Q: An arginine flanked by threonines, on a strand, is the most distinctive feature of this site. The target is an Lrp/AsnC family transcriptional regulator, and the binder is a 64-residue minibinder. What are the starting points?
Target sequence: MPVDALDTRILRLLLEQPRTSVREYARILGIARGTLQARLDRLERDGVITMAGPALSPAALGHPVLAFVHIEVTQGHLDDVGEELAAIPEIVEAHSITGGGDLLARVVARDAAHLEDVIQQLIRLPEVVRTRTEVALRQRVPHRLLPLVESIGRAAQEPPTTGSRPTPAPGTRPRH
Starting binder sequence: MTEKQFSFINRILEKAKNELARLIKKYAKEGNPEMTKYYEDKLEIVSEIIKIVMAEFLKEQAKQ

Computed backbone of the complex, before any changes:
């Protein structure tokens, strides 16, 4: 189900003011509390709002080292290796990627020695063929969704024909 | 250590690490504990070098 303009206003408030009450959100939006609750319930049911807790900083949790680890896997063993990755707390995210059995893992660590220890766990897995580690340098864009929600909201307010041009009046040239 | 120096030496060390891990698995599967230990000892050396090189690079990056 597509999000509409009210949904994006709700999502924006949740991201900007995450510690405020449903009552206060309803006041800001100018809608009834019951209407807001129904929208929140639907957004949650539809999976737009997840039940995730607060956003946490691995660096503030003593894990300031970030690396991206490419993992080549024996063909047919992606599920097995995926389960092994899920058991490693330092792997905070991983995806299968194109390339016939490759995985990409986001790994956090306390320091270089800890990062290497995690990589050693990976390369010793029977079905892992090889790994390649890229140490993250300065974060240029943080993980965040507010600009995306704002972009969706602008599109929801625009006339549906912004990608179409009206037929020009006789005697005018369309611009390319 | 520059990013280019780190990238170059780290790539070499990772290739060695991956090959040693392969050999350990090969000889463990063949039931050859002497060769398994031989390559495990080598992998430990490579891993310690990686820790030293990476720690120095990360220390330099933190100054920036």

A: That arginine is the target's R132, between T131 and T133. Helix 1 of the binder runs along this strand and reaches the loop around L125. Helix 2 covers the target's helical surface, including A112, L115 and E116. No change in binding here comes from an experiment: the structures and the outcomes are all computed. "The template" means the best design so far, and a mutation joins it only if the new design is predicted to bind better.

Q: Round one is E14A/L43I. On helix 1, the binder's E14 lies against the target's R132 and T133 and hydrogen-bonds to T133, both its side chain and its backbone. On helix 2, L43 rests on I123. Would ordering E14A/L43I give me a better binder than I have now?

A: No, a worse binder is predicted, so the template stays as it was. A14 has no lasting contact with the target, and I43 shifts to Q120. N10 picks up a hydrogen bond to the backbone of T133, and E40 forms a salt bridge with R124, but these don't make up the difference. Alanine can't replace glutamate's charge or side-chain hydrogen bonds, which probably matters here, though the pair doesn't separate the two mutations.

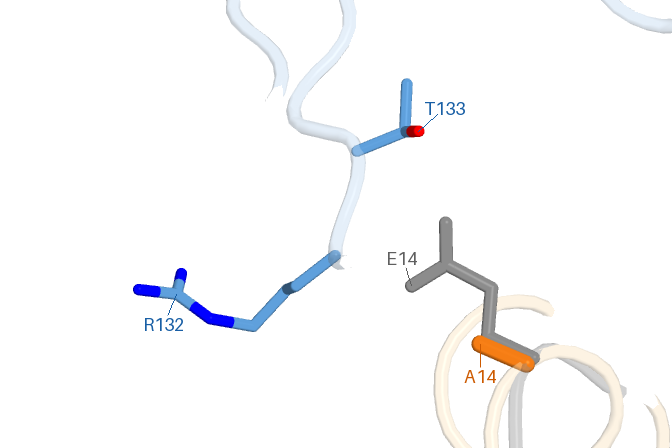
Close-up of E14A, with the old side chain in gray, the new one in orange and the target's R132 and T133 in blue. Each close-up shows one of several predicted models, with close polar atoms joined by dashes; the text counts only contacts that most of the models share.

Q: Round two changes L43 alone, to phenylalanine. The leucine's one contact is I123. True or false: L43F strengthens binding to the target.

A: False; binding is predicted to be essentially unchanged, and L43 stays. F43 reaches Q120, I123 and R124, while E40 and E44 both form salt bridges with R124. Against that, K17 loses its contact with I123. The larger ring does touch more of the target, but the contacts don't show why that brings no net gain.

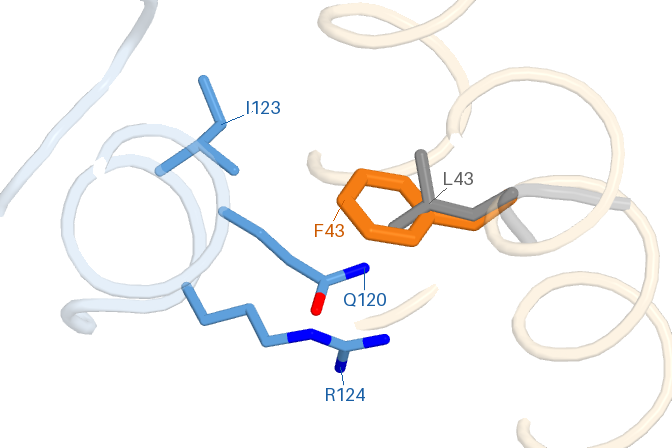
Close-up of L43F, with the target's Q120, I123 and R124.

Q: Round three is N10F. N10 sits on helix 1, one turn before E14, and only grazes the target's T133. Assuming the N10F variant were built, would it beat the running best at binding the target?

A: Most likely, yes; it is predicted to bind better, and N10F enters the template. F10 now lies firmly against T133. Its neighbor R11 settles on R132 and hydrogen-bonds to the backbone of T133, and K17 gains contact with E116. E14 gives up some of its contact with T133. The likely reason is size: the phenylalanine ring covers surface that the small, polar asparagine left mostly open.

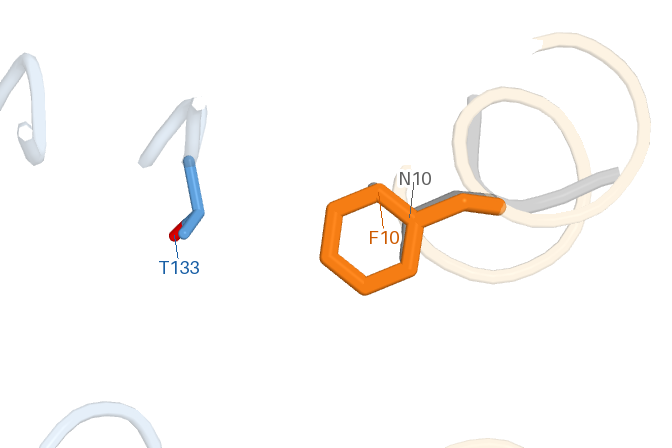
Close-up of N10F, with the target's T133.

Q: Round four is K4E, near the start of helix 1. K4 has no lasting contact with the target, so this swaps a positive charge for a negative one away from the interface. Should K4E be avoided?

A: Not necessarily; it's predicted to be neutral, and the template keeps K4. E4 doesn't touch the target either. The only change listed is that K17 no longer rests against E116. A side chain that meets nothing on the target would be expected to matter little.

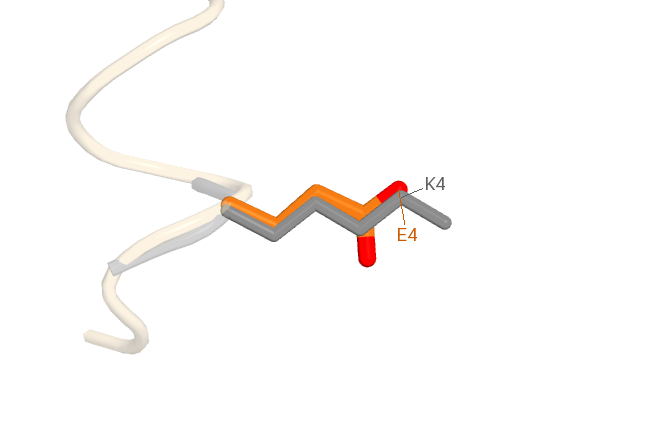
Close-up of K4E, where no target residue is close enough to be drawn.

Q: Round five is K25F/Q61V. K25, late in helix 1, hydrogen-bonds to the backbone of the target's I123, L125 and V128 and lies along R124. Q61, late in helix 2, sits on L137. What happens to affinity for the target when K25F/Q61V is introduced into the binder?

A: Affinity is predicted to fall, and both mutations are dropped. F25 leans on P126 instead, V61 only skims L137, and E14 regains contact with T133. Phenylalanine has no polar group in its side chain, so all three of lysine's hydrogen bonds to the loop are gone. That is a plausible cause, although Q61V may share the blame.

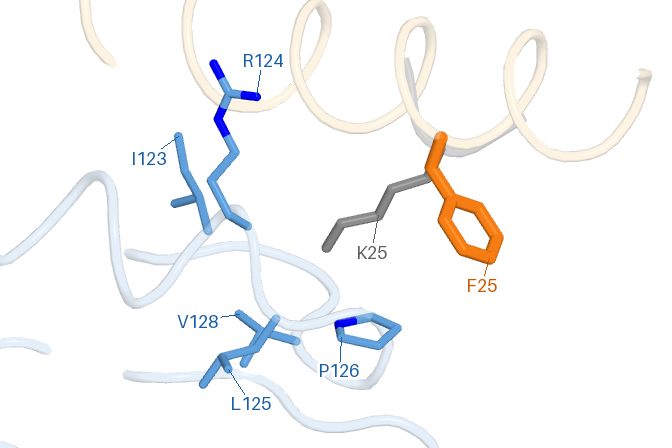
Close-up of K25F, with the target's I123, R124, L125, P126 and V128.

Q: Round six is E14A/L43P. In the template, E14 touches R132 and makes its two hydrogen bonds to T133, while L43 lightly brushes Q120 and R124. In terms of binding, is the E14A/L43P variant an improvement or a regression over the running best?

A: A regression, and a large one by prediction; the template is unchanged. The model doesn't settle on a reliable placement for this variant, so there are no new contacts to interpret. Proline tends to break or kink a helix, and position 43 lies within helix 2, so that may contribute. E14A is present too, and this round can't divide the loss between them.

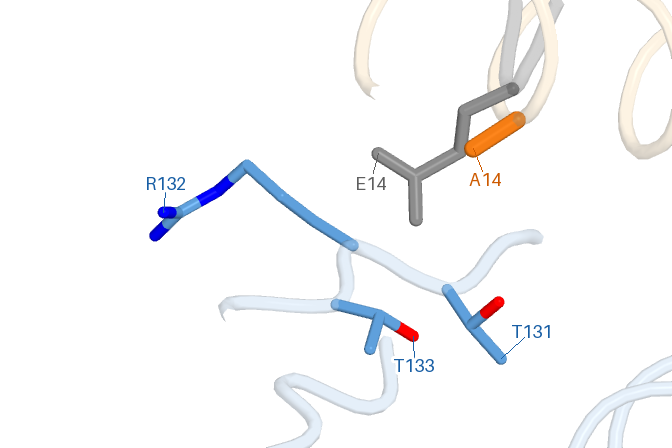
Close-up of E14A, with the target's T131, R132 and T133.

Q: Round seven is N18W. N18, on helix 1, touches the target's R130 and hydrogen-bonds to the backbone of T131. Would ordering N18W give me a better binder than I have now?

A: No, a far worse binder is predicted, and N18 stays. On paper little is lost: W18 still touches R130, adds contact with T131 and keeps a hydrogen bond to that residue's backbone. The contacts therefore don't explain the drop. Tryptophan is much bulkier than asparagine, so crowding is one possibility, but only a guess.

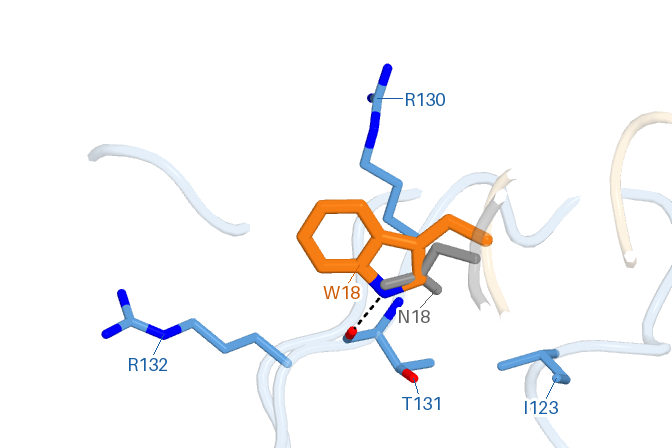
Close-up of N18W, with the target's I123, R130, T131 and R132.

Q: Round eight is M54L. M54, on helix 2, lies over the target's A112 and L115. True or false: M54L strengthens binding to the target.

A: False; binding is predicted to stay essentially the same, and the template keeps methionine. L54 covers the same two residues, A112 and L115. Both side chains are greasy and similar in size, which fits the even result.

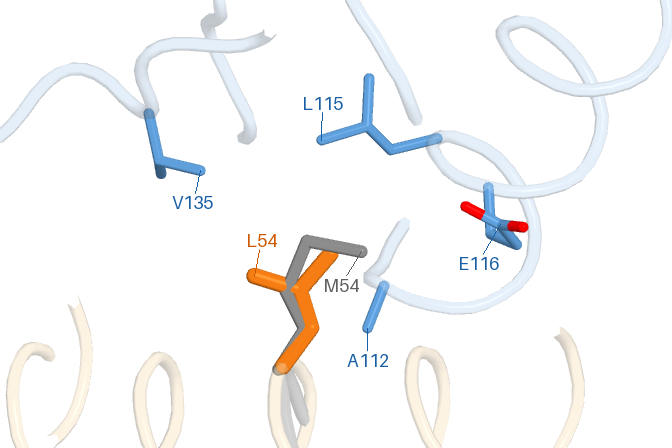
Close-up of M54L, with the target's A112, L115, E116 and V135.

Q: Round nine is F10L/K17Q. F10 covers T133. K17, further along helix 1, forms a salt bridge with the target's E116 and also touches I123. Assuming the F10L/K17Q variant were built, would it beat the running best at binding the target?

A: Probably not; the prediction has them even, so F10 and K17 remain. L10 makes only slight contact with T133, and R11 loses both its contact with R132 and its hydrogen bond. Q17 swaps the salt bridge for a hydrogen bond to E116 and still touches I123. E14 gains contact with T133, L43 with I123, and S47 with Q120. These gains may offset the losses, but neither mutation can be judged alone.

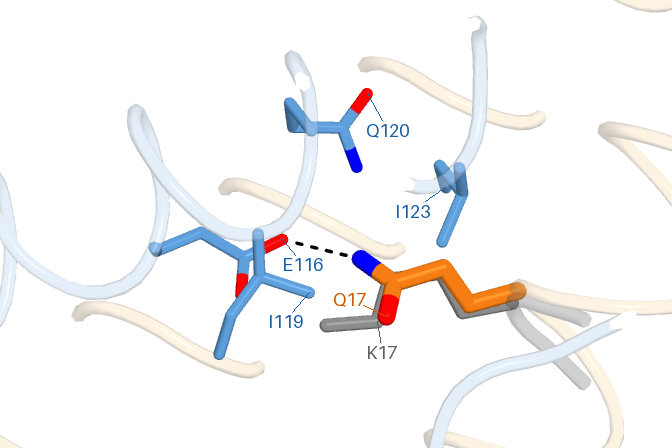
Close-up of K17Q, with the target's E116, I119, Q120 and I123.

Q: Round ten is R11H/K17S. R11 touches the target's R132 and hydrogen-bonds to the backbone of T133, but it also brings one positive charge near another. K17 still has its salt bridge with E116 and its contact with I123. Should R11H/K17S be avoided?

A: No, it's predicted to boost binding, and both mutations join the template. H11 still rests on R132, and S17 hydrogen-bonds to Q120. E14 gains contact with T133, S47 with Q120, and M54 with E116. Histidine is mostly uncharged at neutral pH, so less repulsion at R132 may help. Since the mutations came together, neither can claim the gain.

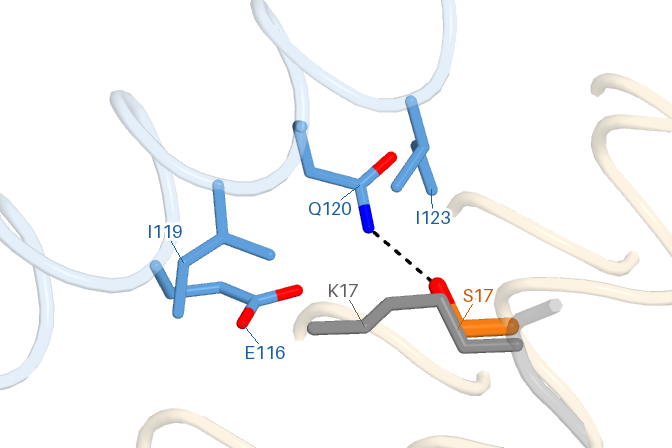
Close-up of K17S, with the target's E116, I119, Q120 and I123.

Q: Round eleven is F10L/M54E. F10 covers T133, and M54 now touches A112, L115 and E116. What happens to affinity for the target when F10L/M54E is introduced into the binder?

A: Affinity is predicted to fall sharply, so the template holds. L10 only grazes T133 and V135. E54 loses all of methionine's contacts and sits near E116, another negative charge. S17 loses its hydrogen bond to Q120, though L43 gains contact with I123. Repulsion between the two glutamates is a reasonable suspect, but this pair alone can't confirm it.

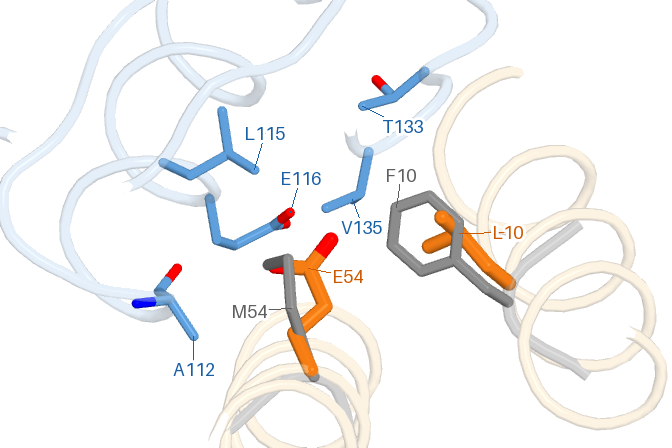
Close-up of M54E and F10L, with the target's A112, L115, E116, T133 and V135.

Q: Round twelve is K25W/L43N. K25 has its three hydrogen bonds to the backbone of I123, L125 and V128, plus contact with R124. L43 rests on Q120. In terms of binding, is the K25W/L43N variant an improvement or a regression over the running best?

A: A regression, by prediction, and neither mutation is kept. W25 moves onto P126, and N43 hydrogen-bonds to Q120. As with phenylalanine at this position, an aromatic ring reaches the proline, but lysine's three hydrogen bonds disappear. Losing them probably costs more than the ring returns, although L43N may also play a part.

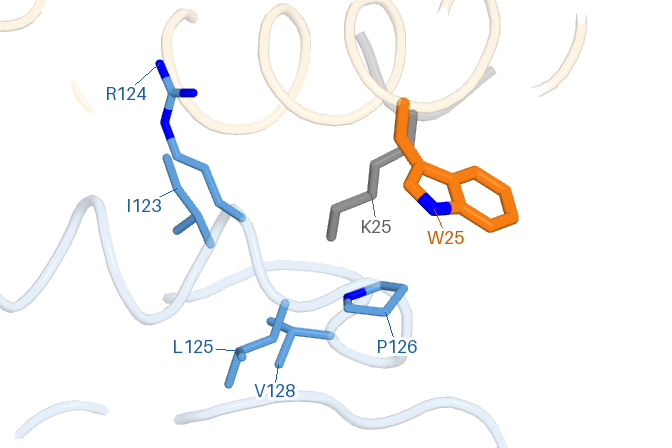
Close-up of K25W, with the target's I123, R124, L125, P126 and V128.

Q: Round thirteen is M54E by itself. M54 touches A112, L115 and E116. Would ordering M54E give me a better binder than I have now?

A: No, a much worse binder is predicted, and M54 stays. E54 keeps A112, loses L115 and again sits close to E116. With nothing else changed, the drop belongs to this mutation. The likely reason is a negative charge placed beside another, where a greasy side chain had been.

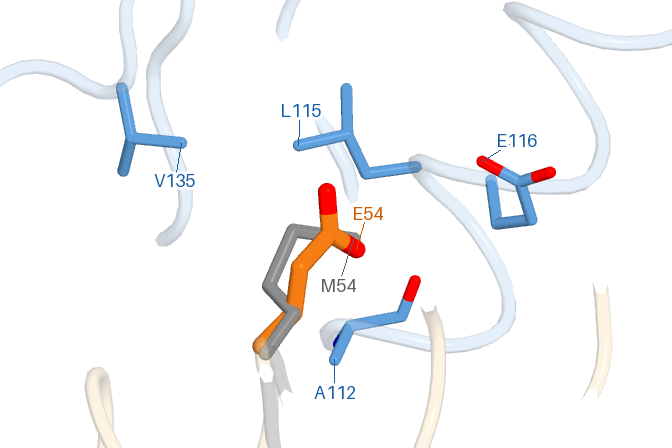
Close-up of M54E, with the target's A112, L115, E116 and V135.

Q: Round fourteen is F10I/E14A. F10 covers T133, and E14 touches R132 and T133 while hydrogen-bonding to T133's side chain and backbone. True or false: F10I/E14A strengthens binding to the target.

A: False; binding is predicted to get far weaker, and the template is untouched. Neither I10 nor A14 keeps a lasting contact with the target. S17 loses its hydrogen bond to Q120 and M54 its contact with E116, while L43 gains I123. Two neighboring anchors on the T133 strand vanish together, which suits a large loss but leaves their shares unknown.

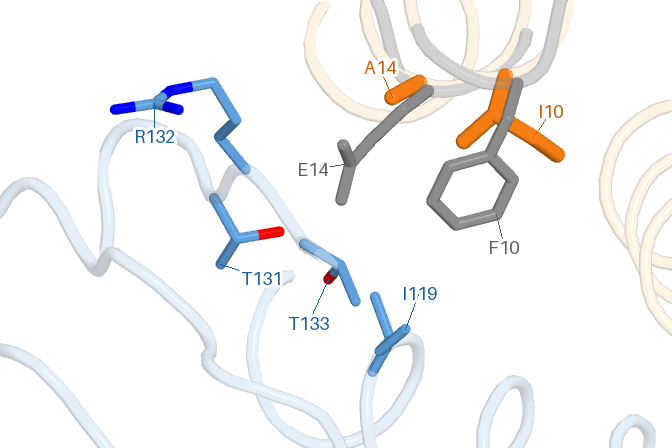
Close-up of E14A and F10I, with the target's I119, T131, R132 and T133.

Q: Round fifteen returns to M54L, now on the newer template, where M54 touches E116 as well as A112 and L115. Assuming the M54L variant were built, would it beat the running best at binding the target?

A: Probably not; they're predicted to be even, so methionine remains. L54 keeps A112 and L115 but gives up E116. The greasy contact survives, and that seems to be enough to hold binding level.

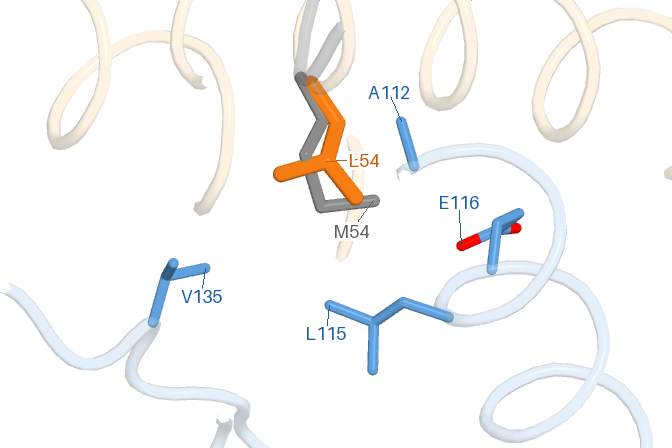
Close-up of M54L, with the target's A112, L115, E116 and V135.

Q: Round sixteen is N32D/M54I. N32 is in the loop between the helices and doesn't touch the target. M54 has its contacts with A112, L115 and E116. Should N32D/M54I be avoided?

A: Not necessarily; it's predicted to be neutral, and the template doesn't change. D32 is just as remote from the target, and I54 keeps only A112. Isoleucine is still greasy and brings no charge near E116, which may be why the smaller set of contacts is tolerated.

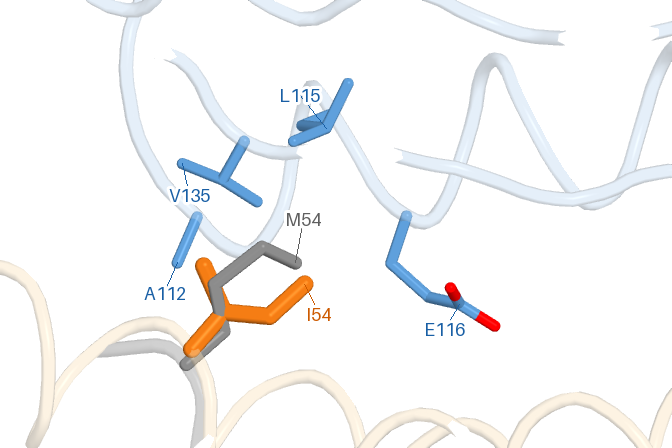
Close-up of M54I, with the target's A112, L115, E116 and V135.

Q: Round seventeen is E14D/F57S. E14 has its contacts with R132 and T133 and both hydrogen bonds to T133. F57, on helix 2, covers the target's L137. What happens to affinity for the target when E14D/F57S is introduced into the binder?

A: Affinity is predicted to fall sharply, and both mutations are rejected. D14 keeps the hydrogen bond to T133's backbone and some contact with T133, but loses R132 and the bond to T133's side chain. S57 scarcely meets L137. N18 gains a hydrogen bond and contact with T131, while S17 loses Q120. Aspartate is shorter than glutamate, and serine is small and polar where phenylalanine was large and greasy; either could account for the loss.

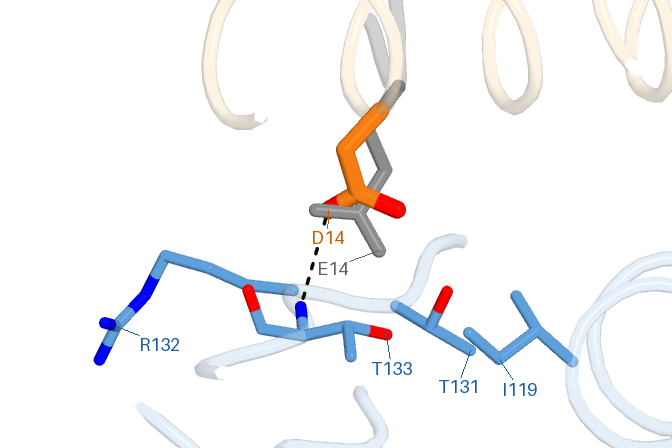
Close-up of E14D, with the target's I119, T131, R132 and T133.

Q: Where does that leave the template?

A: The overall best is the design from round ten, which carries N10F/R11H/K17S. It is predicted to bind far better than the starting design, with a confidently modelled interface.
Final binder sequence: MTEKQFSFIFHILEKASNELARLIKKYAKEGNPEMTKYYEDKLEIVSEIIKIVMAEFLKEQAKQ

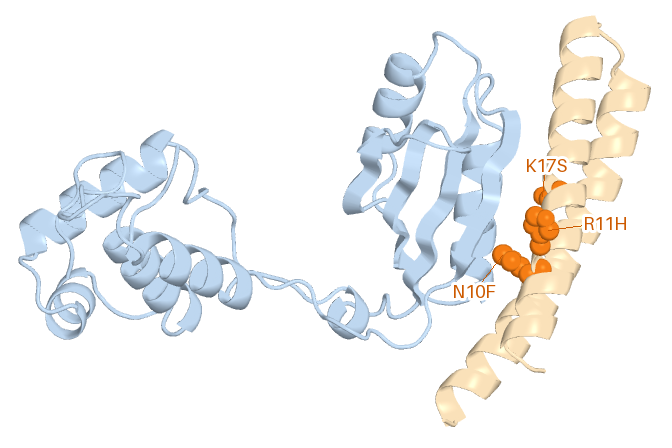
The whole final complex, with the target in pale blue, the binder in pale orange and the side chains that differ from the start as orange spheres.

Q: So what does this target want from a binder?

A: Along the strand from R130 to V135, the predictions favor a large greasy side chain at binder position 10, over T133; phenylalanine there is the one gain that belongs to a single mutation. They also favor glutamate at 14, beside R132 and T133. Every design that changed it did worse, though always with a second mutation. At 18, asparagine is favored over tryptophan. Histidine at 11 and serine at 17 arrived together, so their separate value is open; position 17 also accepted glutamine, in a pair that came out even.

At the loop from I123 to V128, the predictions favor a long side chain that can hydrogen-bond, such as lysine at 25. Both aromatic replacements came in pairs that lost.

On helix 2, position 54 wants an uncharged, greasy side chain over A112 and L115. Methionine, leucine and isoleucine look interchangeable, while glutamate, close to E116, is the clearest thing to avoid. Phenylalanine at 57, over L137, looks worth keeping, with the doubt that its only test was shared. Position 43 tolerates leucine or phenylalanine, and a proline inside that helix is a poor bet. K51 forms a salt bridge with D117 in the model, but no round tests it.